Target, the sulfurtransferase TusB from Candidatus Hamiltonella defensa: MLYTLSRSPYRADCLALSHFLSKDDDLLFMQDGVIALLNKSYFFKCHELTNVFILEEDLMARGLQFFMPKEARRINYQDFVQLTIKHKQHIAW

Starting design, a 64-residue minibinder: MSEEFRELLAELVDALRIVKRTGKGAGRVERTSKALAEYFREHPAQEEAQMEAVRRALVRVYSQ

Backbone model:
């Protein structure tokens, strides 16, 4: 399953999302969803549970590229397209 | 909370609001965010508590 988190933490229940994740899933943070990753404990919880990706353009637009853990895999739009092809089912969280 | 941190955060927030309003000023966002990141490297004991303030400020910028 591809999970996409595109809404800010005030608009999305990011903690509830972590309960649905498995090793066969990919989780992409994009748009305002990237703000959730300023909570390092939340990032590492997700990183333990599944494959975590972050859209680099959305980090740079918000000035967050300097605050992300080195473990975070940063991807471009071409990689995002490949994630959408990889998974037959997508959930926008 | 130190006065230096508050000023650095205010500069980043201002830069982000301008980009959100106008679509211009990405260079200032990069400079102000880099300055704030350097502050945390110099004050690592403060990073956890002060990063929550950064997160809340950014949520306010993008919640409107």
């Amino acid at each position: 399953m591809l999970y996409t988190l595109s809404r800010s933490p005030y608009r999305a229940d990011c903690l509830a999302l972590s309960h649905f994740l498995s090793k066969d899933d990919d989780l992409l943070f994009m748009q305002d969803g990237v703000i959730a990753l300023l909570n390092k404990s939340y990032f590492f919880k997700c990183h333990e549970l599944t494959n975590v990706f972050i859209l680099e353009e959305d980090l740079m637009a918000r000035g967050l590229q300097f605050f992300m853990p080195k473990e975070a895999r940063r991807i471009n739009y071409q990689d995002f397209v490949q994630l959408t092809i990889k998974h037959k089912q997508h959930i926008a969280w | 909370m130190s006065e230096e941190f508050r000023e650095l955060l205010a500069e980043l927030v201002d830069a982000l609001r301008i980009v959100k309003r106008t679509g211009k000023g990405a260079g200032r966002v990069e400079r102000t965010s880099k300055a704030l990141a350097e502050y945390f490297r110099e004050h690592p004991a403060q990073e956890e508590a002060q990063m929550e303030a950064v997160r809340r400020a950014l949520v306010r910028v993008y919640s409107q």

The site was largely helical. It comprised a hydrophobic surface formed by target Ile35, Leu38, Leu64, Phe66 and Phe67, together with the charged Asp32, Lys40 and Arg62 and a loop carrying Pro9 and Tyr10. The binder's first helix met target Arg62, its second lay against Gly63 and the phenylalanines, and its third ran from Lys40 to the loop. All mutations below were in the binder. Structures and outcomes alike were predicted by a structural model and, though plausible, were not verified by experiment.

## Step 1: Position 33

Mutating Ser33 to Gly greatly improved predicted binding. The serine, in helix 2, had rested against target Gly63, whereas glycine only grazed Gly63, Phe66 and Phe67, and binder Val29 gained a contact with target Arg62. Removing the side chain probably let the helix sit closer to the target. The variant became the running best.

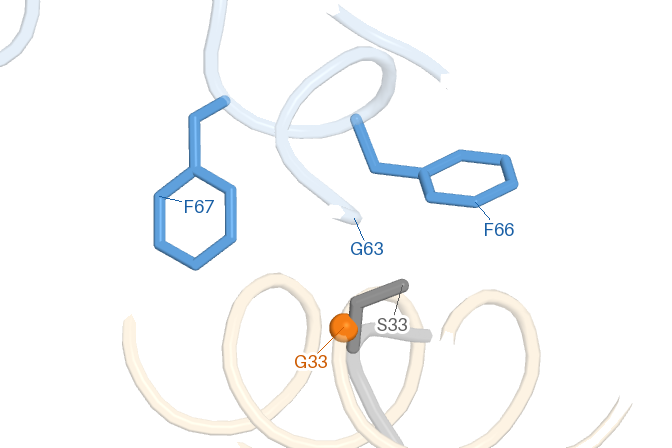
Ser33 to Gly beside target Gly63, Phe66 and Phe67, with the old side chain gray, the new residue orange and target residues blue. In every panel, a dashed line is a polar contact in that particular model; the text goes by what most predictions agree on, which may be fewer bonds.

## Step 2: Position 36

With Leu36 to Tyr, predicted affinity was compromised. Both side chains met target Phe67, but the binder shifted, perhaps to accommodate the larger ring. Binder Leu12, Val19 and Ala26 gained contacts, while Leu16 and Val29 left target Arg62 and binder Ala37 left target Phe66. Leucine was retained.

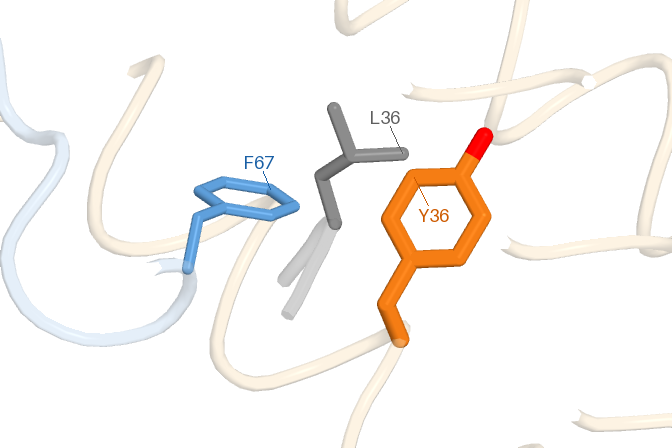
Leu36 to Tyr beside target Phe67.

## Step 3: Position 47

For Glu47 to Leu, modelled binding was weakened relative to the running best. The glutamate, in helix 3, had formed a salt bridge with target Lys40, and leucine found no lasting partner. Loss of the charge pair was the likely cause, and glutamate stayed.

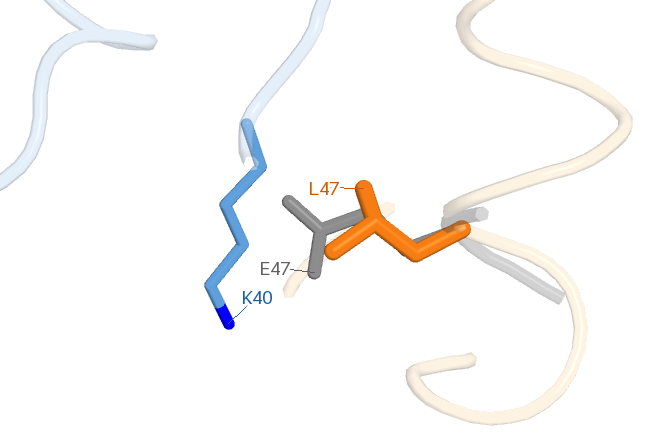
Glu47 to Leu beside target Lys40.

## Step 4: Positions 12 and 36

The variant combining Leu12 to Gln and Leu36 to Val was predicted to bind far less strongly than the running best. Binder Leu12 had brushed target Arg62, and binder Leu36 had lain against target Phe67. The variant could not be placed reliably on the target and was discarded. A polar residue in helix 1 may have disturbed the bundle, or valine may have been too short to reach the ring.

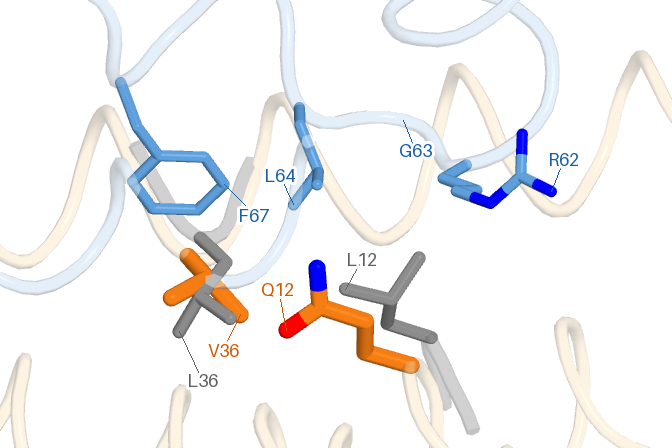
Leu12 to Gln and Leu36 to Val beside target Arg62, Gly63, Leu64 and Phe67.

## Step 5: Positions 16 and 58

Introduced together, Leu16 to Ser and Leu58 to Glu severely impaired predicted binding. Binder Leu16 had leaned on target Arg62, and binder Leu58 on target Ile35 and Leu64. No dependable complex emerged, and both leucines were kept. Burying a carboxylate among aliphatic side chains is usually costly, although the serine may also have contributed.

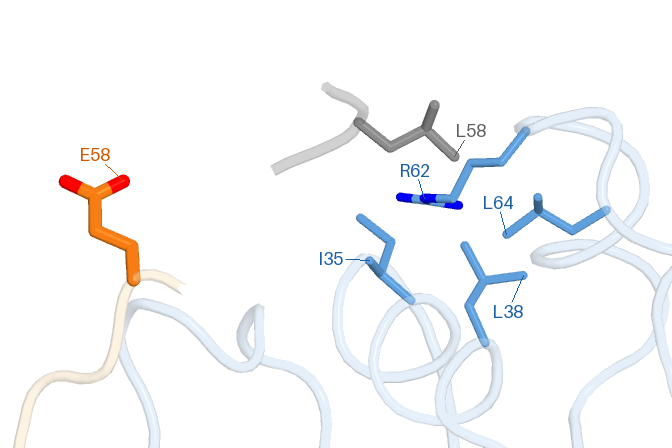
Leu58 to Glu, laid onto the earlier design's pose, beside target Ile35, Leu38, Arg62 and Leu64.

## Step 6: Positions 19 and 55

Computed affinity was much improved by Val19 to Phe with Arg55 to Glu. In helix 1, phenylalanine reached target Ala61, where valine had made no stable contact. In helix 3, arginine had rested on target Leu38, while glutamate only skimmed Pro9, Ile35 and Leu38. Binder Val54 also met target Leu38, and binder Val29 left target Arg62. Either the added packing or the removal of arginine from a nonpolar patch could have helped. Both mutations were carried forward.

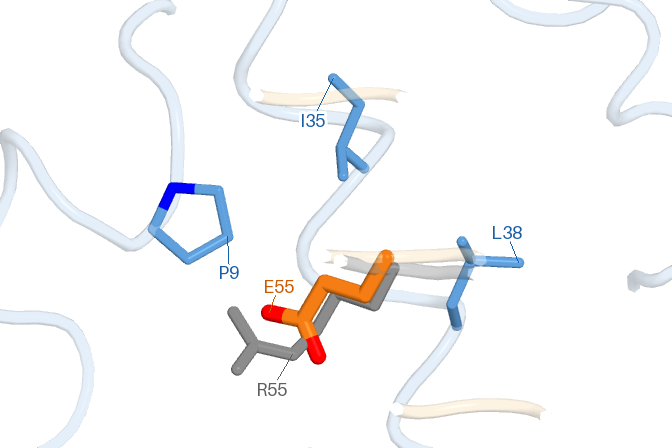
Arg55 to Glu beside target Pro9, Ile35 and Leu38.

## Step 7: Positions 33 and 34

For Gly33 to Gln with Lys34 to Ile, the prediction was sharply weakened binding. The glycine had sat near target Gly63, Phe66 and Phe67, and the lysine against Phe66. The variant had no convincing placement and was dropped. Crowding by glutamine would fit the earlier preference for glycine over serine, but the two mutations were not separated.

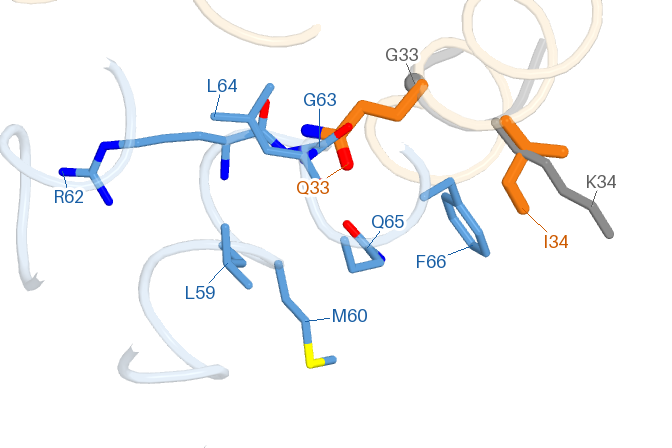
Gly33 to Gln and Lys34 to Ile, laid onto the earlier design's pose, near target Gly63, Gln65 and Phe66.

## Step 8: Positions 40 and 55

The variant with Phe40 to Ile and Glu55 to Met was expected to bind more strongly than the running best, and replaced it. Isoleucine preserved the contact with target Phe67, while methionine settled against target Pro9, Ile35 and Leu38, which glutamate had scarcely reached. Binder Val54 and Val59 gained contacts with target Phe67 and Pro9, respectively. A flexible nonpolar side chain plausibly suited this patch, though isoleucine may have shared the credit.

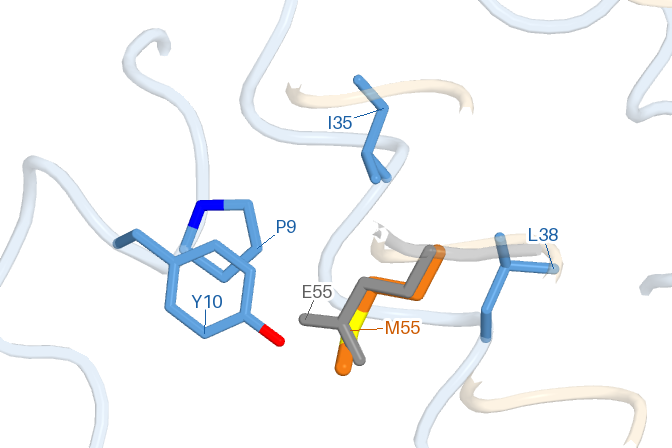
Glu55 to Met beside target Pro9, Tyr10, Ile35 and Leu38.

## Step 9: Position 34

Mutating Lys34 to Leu had essentially no effect on predicted binding. Either residue lay against target Phe66, suggesting that the contact relied on lysine's hydrocarbon portion and did not need its charge. Lysine remained.

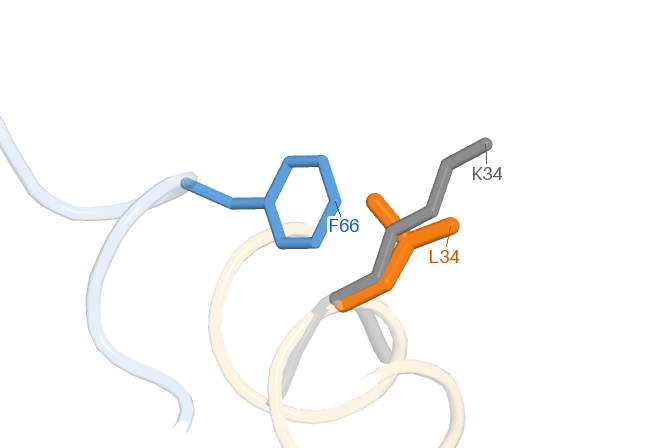
Lys34 to Leu beside target Phe66.

## Step 10: Positions 34 and 51

With Lys34 to Leu and Met51 to Leu together, modelled affinity was about unaltered. Position 34 again met target Phe66. Position 51 kept target Phe67 but exchanged Leu38 for Lys40, and binder Val54 lost target Phe67. Another nonpolar residue of similar size seemed acceptable at 51, but neither mutation was adopted.

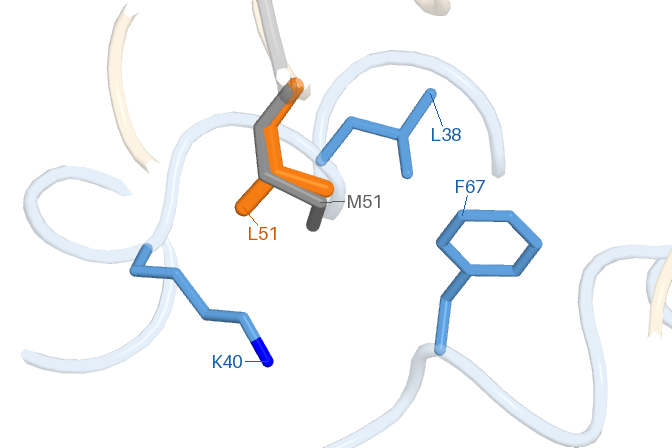
Met51 to Leu beside target Leu38, Lys40 and Phe67.

## Step 11: Positions 16 and 19

For Leu16 to Lys with Phe19 to Met, computed binding fell far below the running best. The original residues had contacted target Arg62 and Ala61, respectively, and the variant gave no trustworthy complex. Repulsion between the new lysine and target Arg62 was one plausible cause. The pair was rejected.

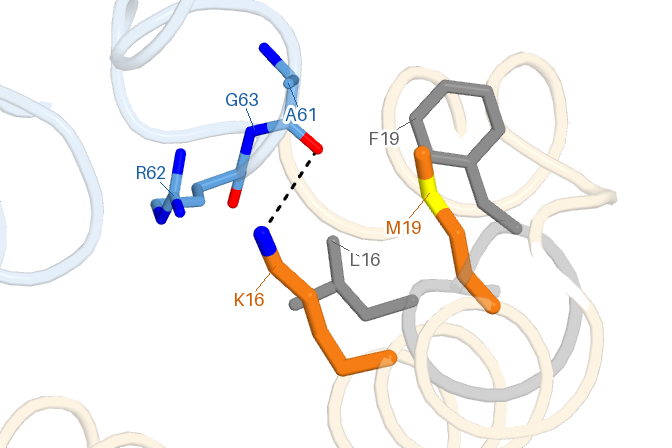
Leu16 to Lys and Phe19 to Met beside target Ala61, Arg62 and Gly63.

## Step 12: Positions 37 and 58

The variant with Ala37 to Glu and Leu58 to Gln was predicted to bind much less strongly and was set aside. Position 37 still met target Phe66 and Phe67, and position 58 still met target Ile35 and Leu64, adding a hydrogen bond to the backbone of Arg62. Binder Met55 gained target Tyr10, and binder Val59 traded target Pro9 for Ile35. The cost of removing polar groups from water probably outweighed the new bond.

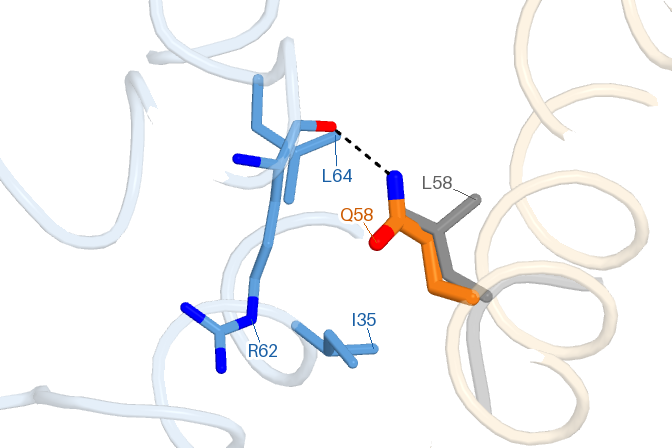
Leu58 to Gln beside target Ile35, Arg62 and Leu64.

## Step 13: Positions 19 and 58

Introducing Phe19 to Glu and Leu58 to Ile impaired modelled binding. Glutamate lost target Ala61, while isoleucine kept target Ile35 and Leu64. Binder Met55 and Val59 changed partners as in step 12, and binder Tyr62 lost target Asp32. The β-branched isoleucine may have repositioned helix 3, but an effect of the new charge could not be excluded. Neither was kept.

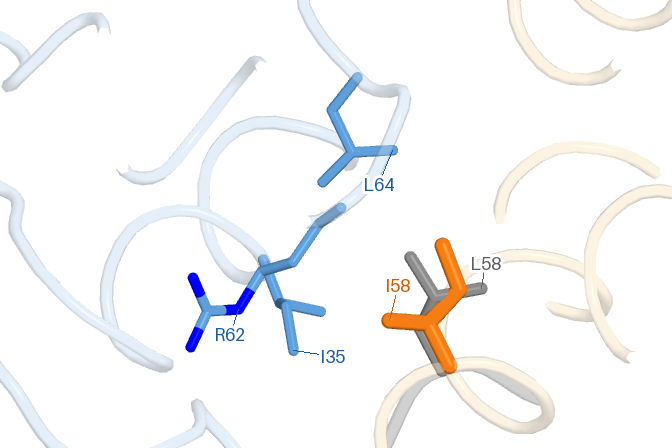
Leu58 to Ile beside target Ile35, Arg62 and Leu64.

## Step 14: Position 19

Predicted affinity was virtually unaltered by Phe19 to Ala. The contact with target Ala61 disappeared, so the ring apparently contributed little in this background, which cautioned against crediting it with the gain in step 6. The running best stood.

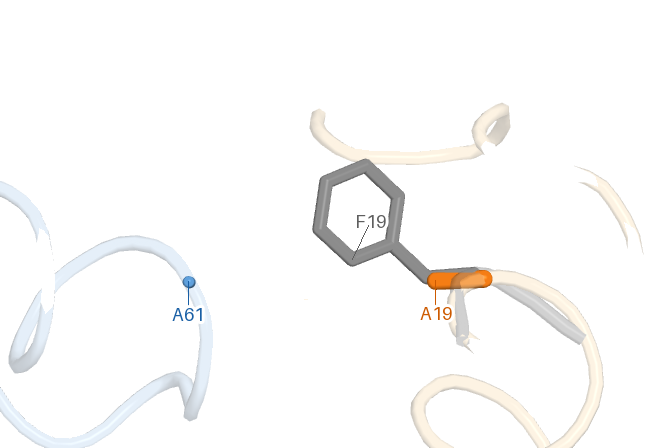
Phe19 to Ala beside target Ala61.

## Step 15: Position 33

For Gly33 to Phe, computed binding was drastically weakened. Glycine had lightly touched target Gly63, Phe66 and Phe67, and with a ring in its place the binder could not be positioned with confidence. This single mutation supported the inference that there was little room for a side chain, and glycine was retained.

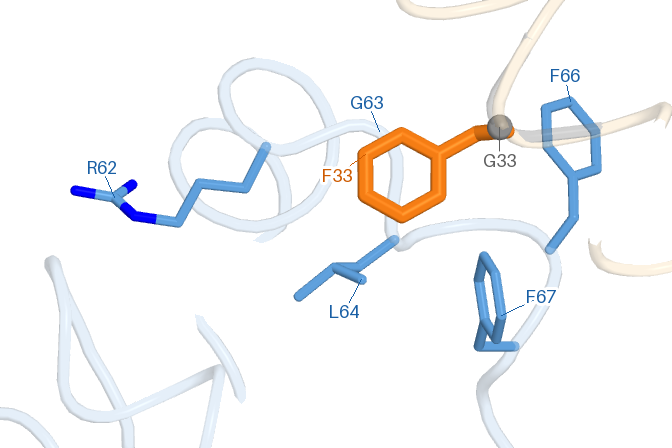
Gly33 to Phe, laid onto the earlier design's pose, near target Gly63, Phe66 and Phe67.

## Step 16: Position 19

The Phe19 to Asn variant was expected to bind about as strongly as the running best. Asparagine made only glancing contact with target Ala61, against which phenylalanine had rested, again suggesting that this packing was dispensable. The mutation was not carried forward.

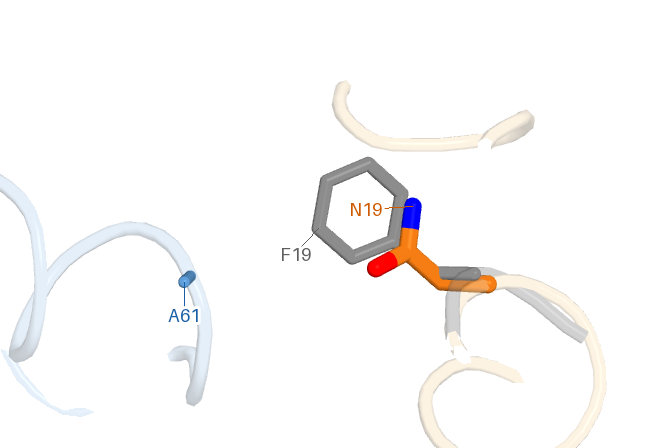
Phe19 to Asn beside target Ala61.

## Step 17: Position 41

Mutating Arg41 to Leu had no appreciable effect on predicted binding. The arginine, in helix 2, had donated a hydrogen bond to the backbone of target Phe66, whereas leucine made no persistent contact. Competition from water may have left that bond with little net value. Arginine stayed.

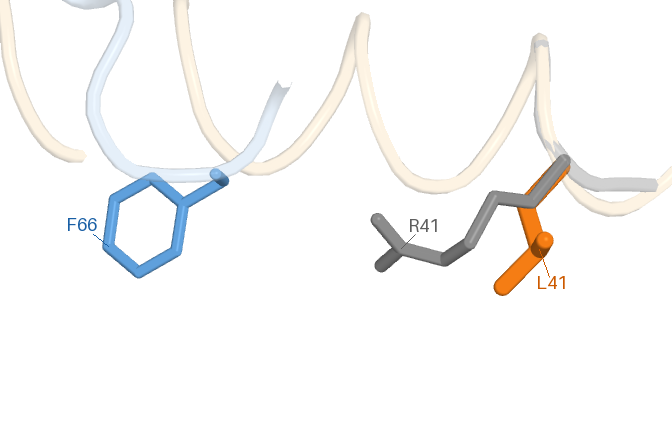
Arg41 to Leu beside target Phe66.

## Step 18: Positions 47 and 62

With Glu47 to Ala and Tyr62 to Arg, modelled affinity was severely compromised. Binder Glu47 had paired with target Lys40, and binder Tyr62 had lain against target Asp32 and Arg62. No reliable arrangement was found for the variant, which was discarded. Losing the salt bridge probably hurt, as in step 3, and the new arginine may also have been repelled by target Arg62.

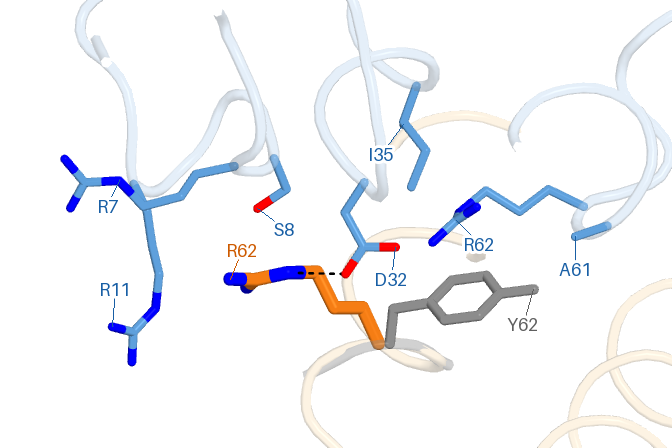
Binder Tyr62 to Arg near target Arg7, Arg11, Asp32, Ile35 and Arg62.

## The resulting design

The best design arose in step 8 and was predicted to bind far better than the start. It carried Val19 to Phe, Ser33 to Gly, Phe40 to Ile and Arg55 to Met.

Final sequence: MSEEFRELLAELVDALRIFKRTGKGAGRVERTGKALAEYIREHPAQEEAQMEAVMRALVRVYSQ

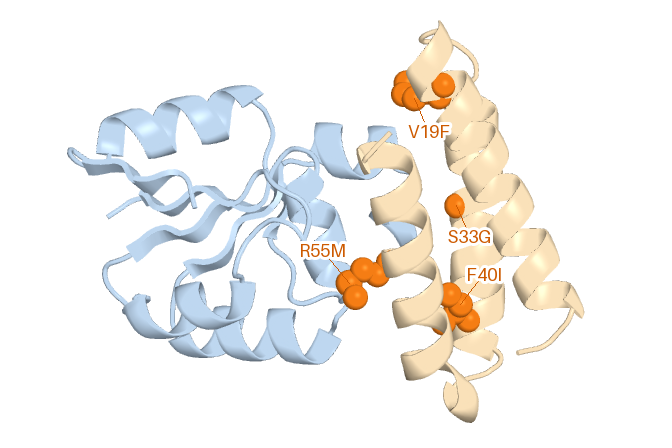
The final complex, with the target pale blue, the binder pale orange and side chains that differ from the start as orange spheres.

The predictions favored a close, mostly nonpolar fit. In binder helix 2, this meant glycine at 33 opposite target Gly63, with Leu36, Ala37 and a hydrophobic residue at 40 against the target's phenylalanines. In helix 3, it meant methionine or leucine at 51, methionine at 55 over target Pro9, Ile35 and Leu38, and leucine at 58 against target Ile35 and Leu64. Binder Glu47 paired with target Lys40, and binder Leu16 and Tyr62 contacted target Arg62. Single mutations supported the preferences at 33, 36 and 47, while the others rested on paired changes. Binder positions 34 and 41 tolerated leucine, and 19 tolerated small neutral residues.

The predictions disfavored side chains at binder position 33, tyrosine at 36 and loss of the salt bridge. Less directly, they argued against polar or charged groups on the hydrophobic surface and positive charge beside target Arg62.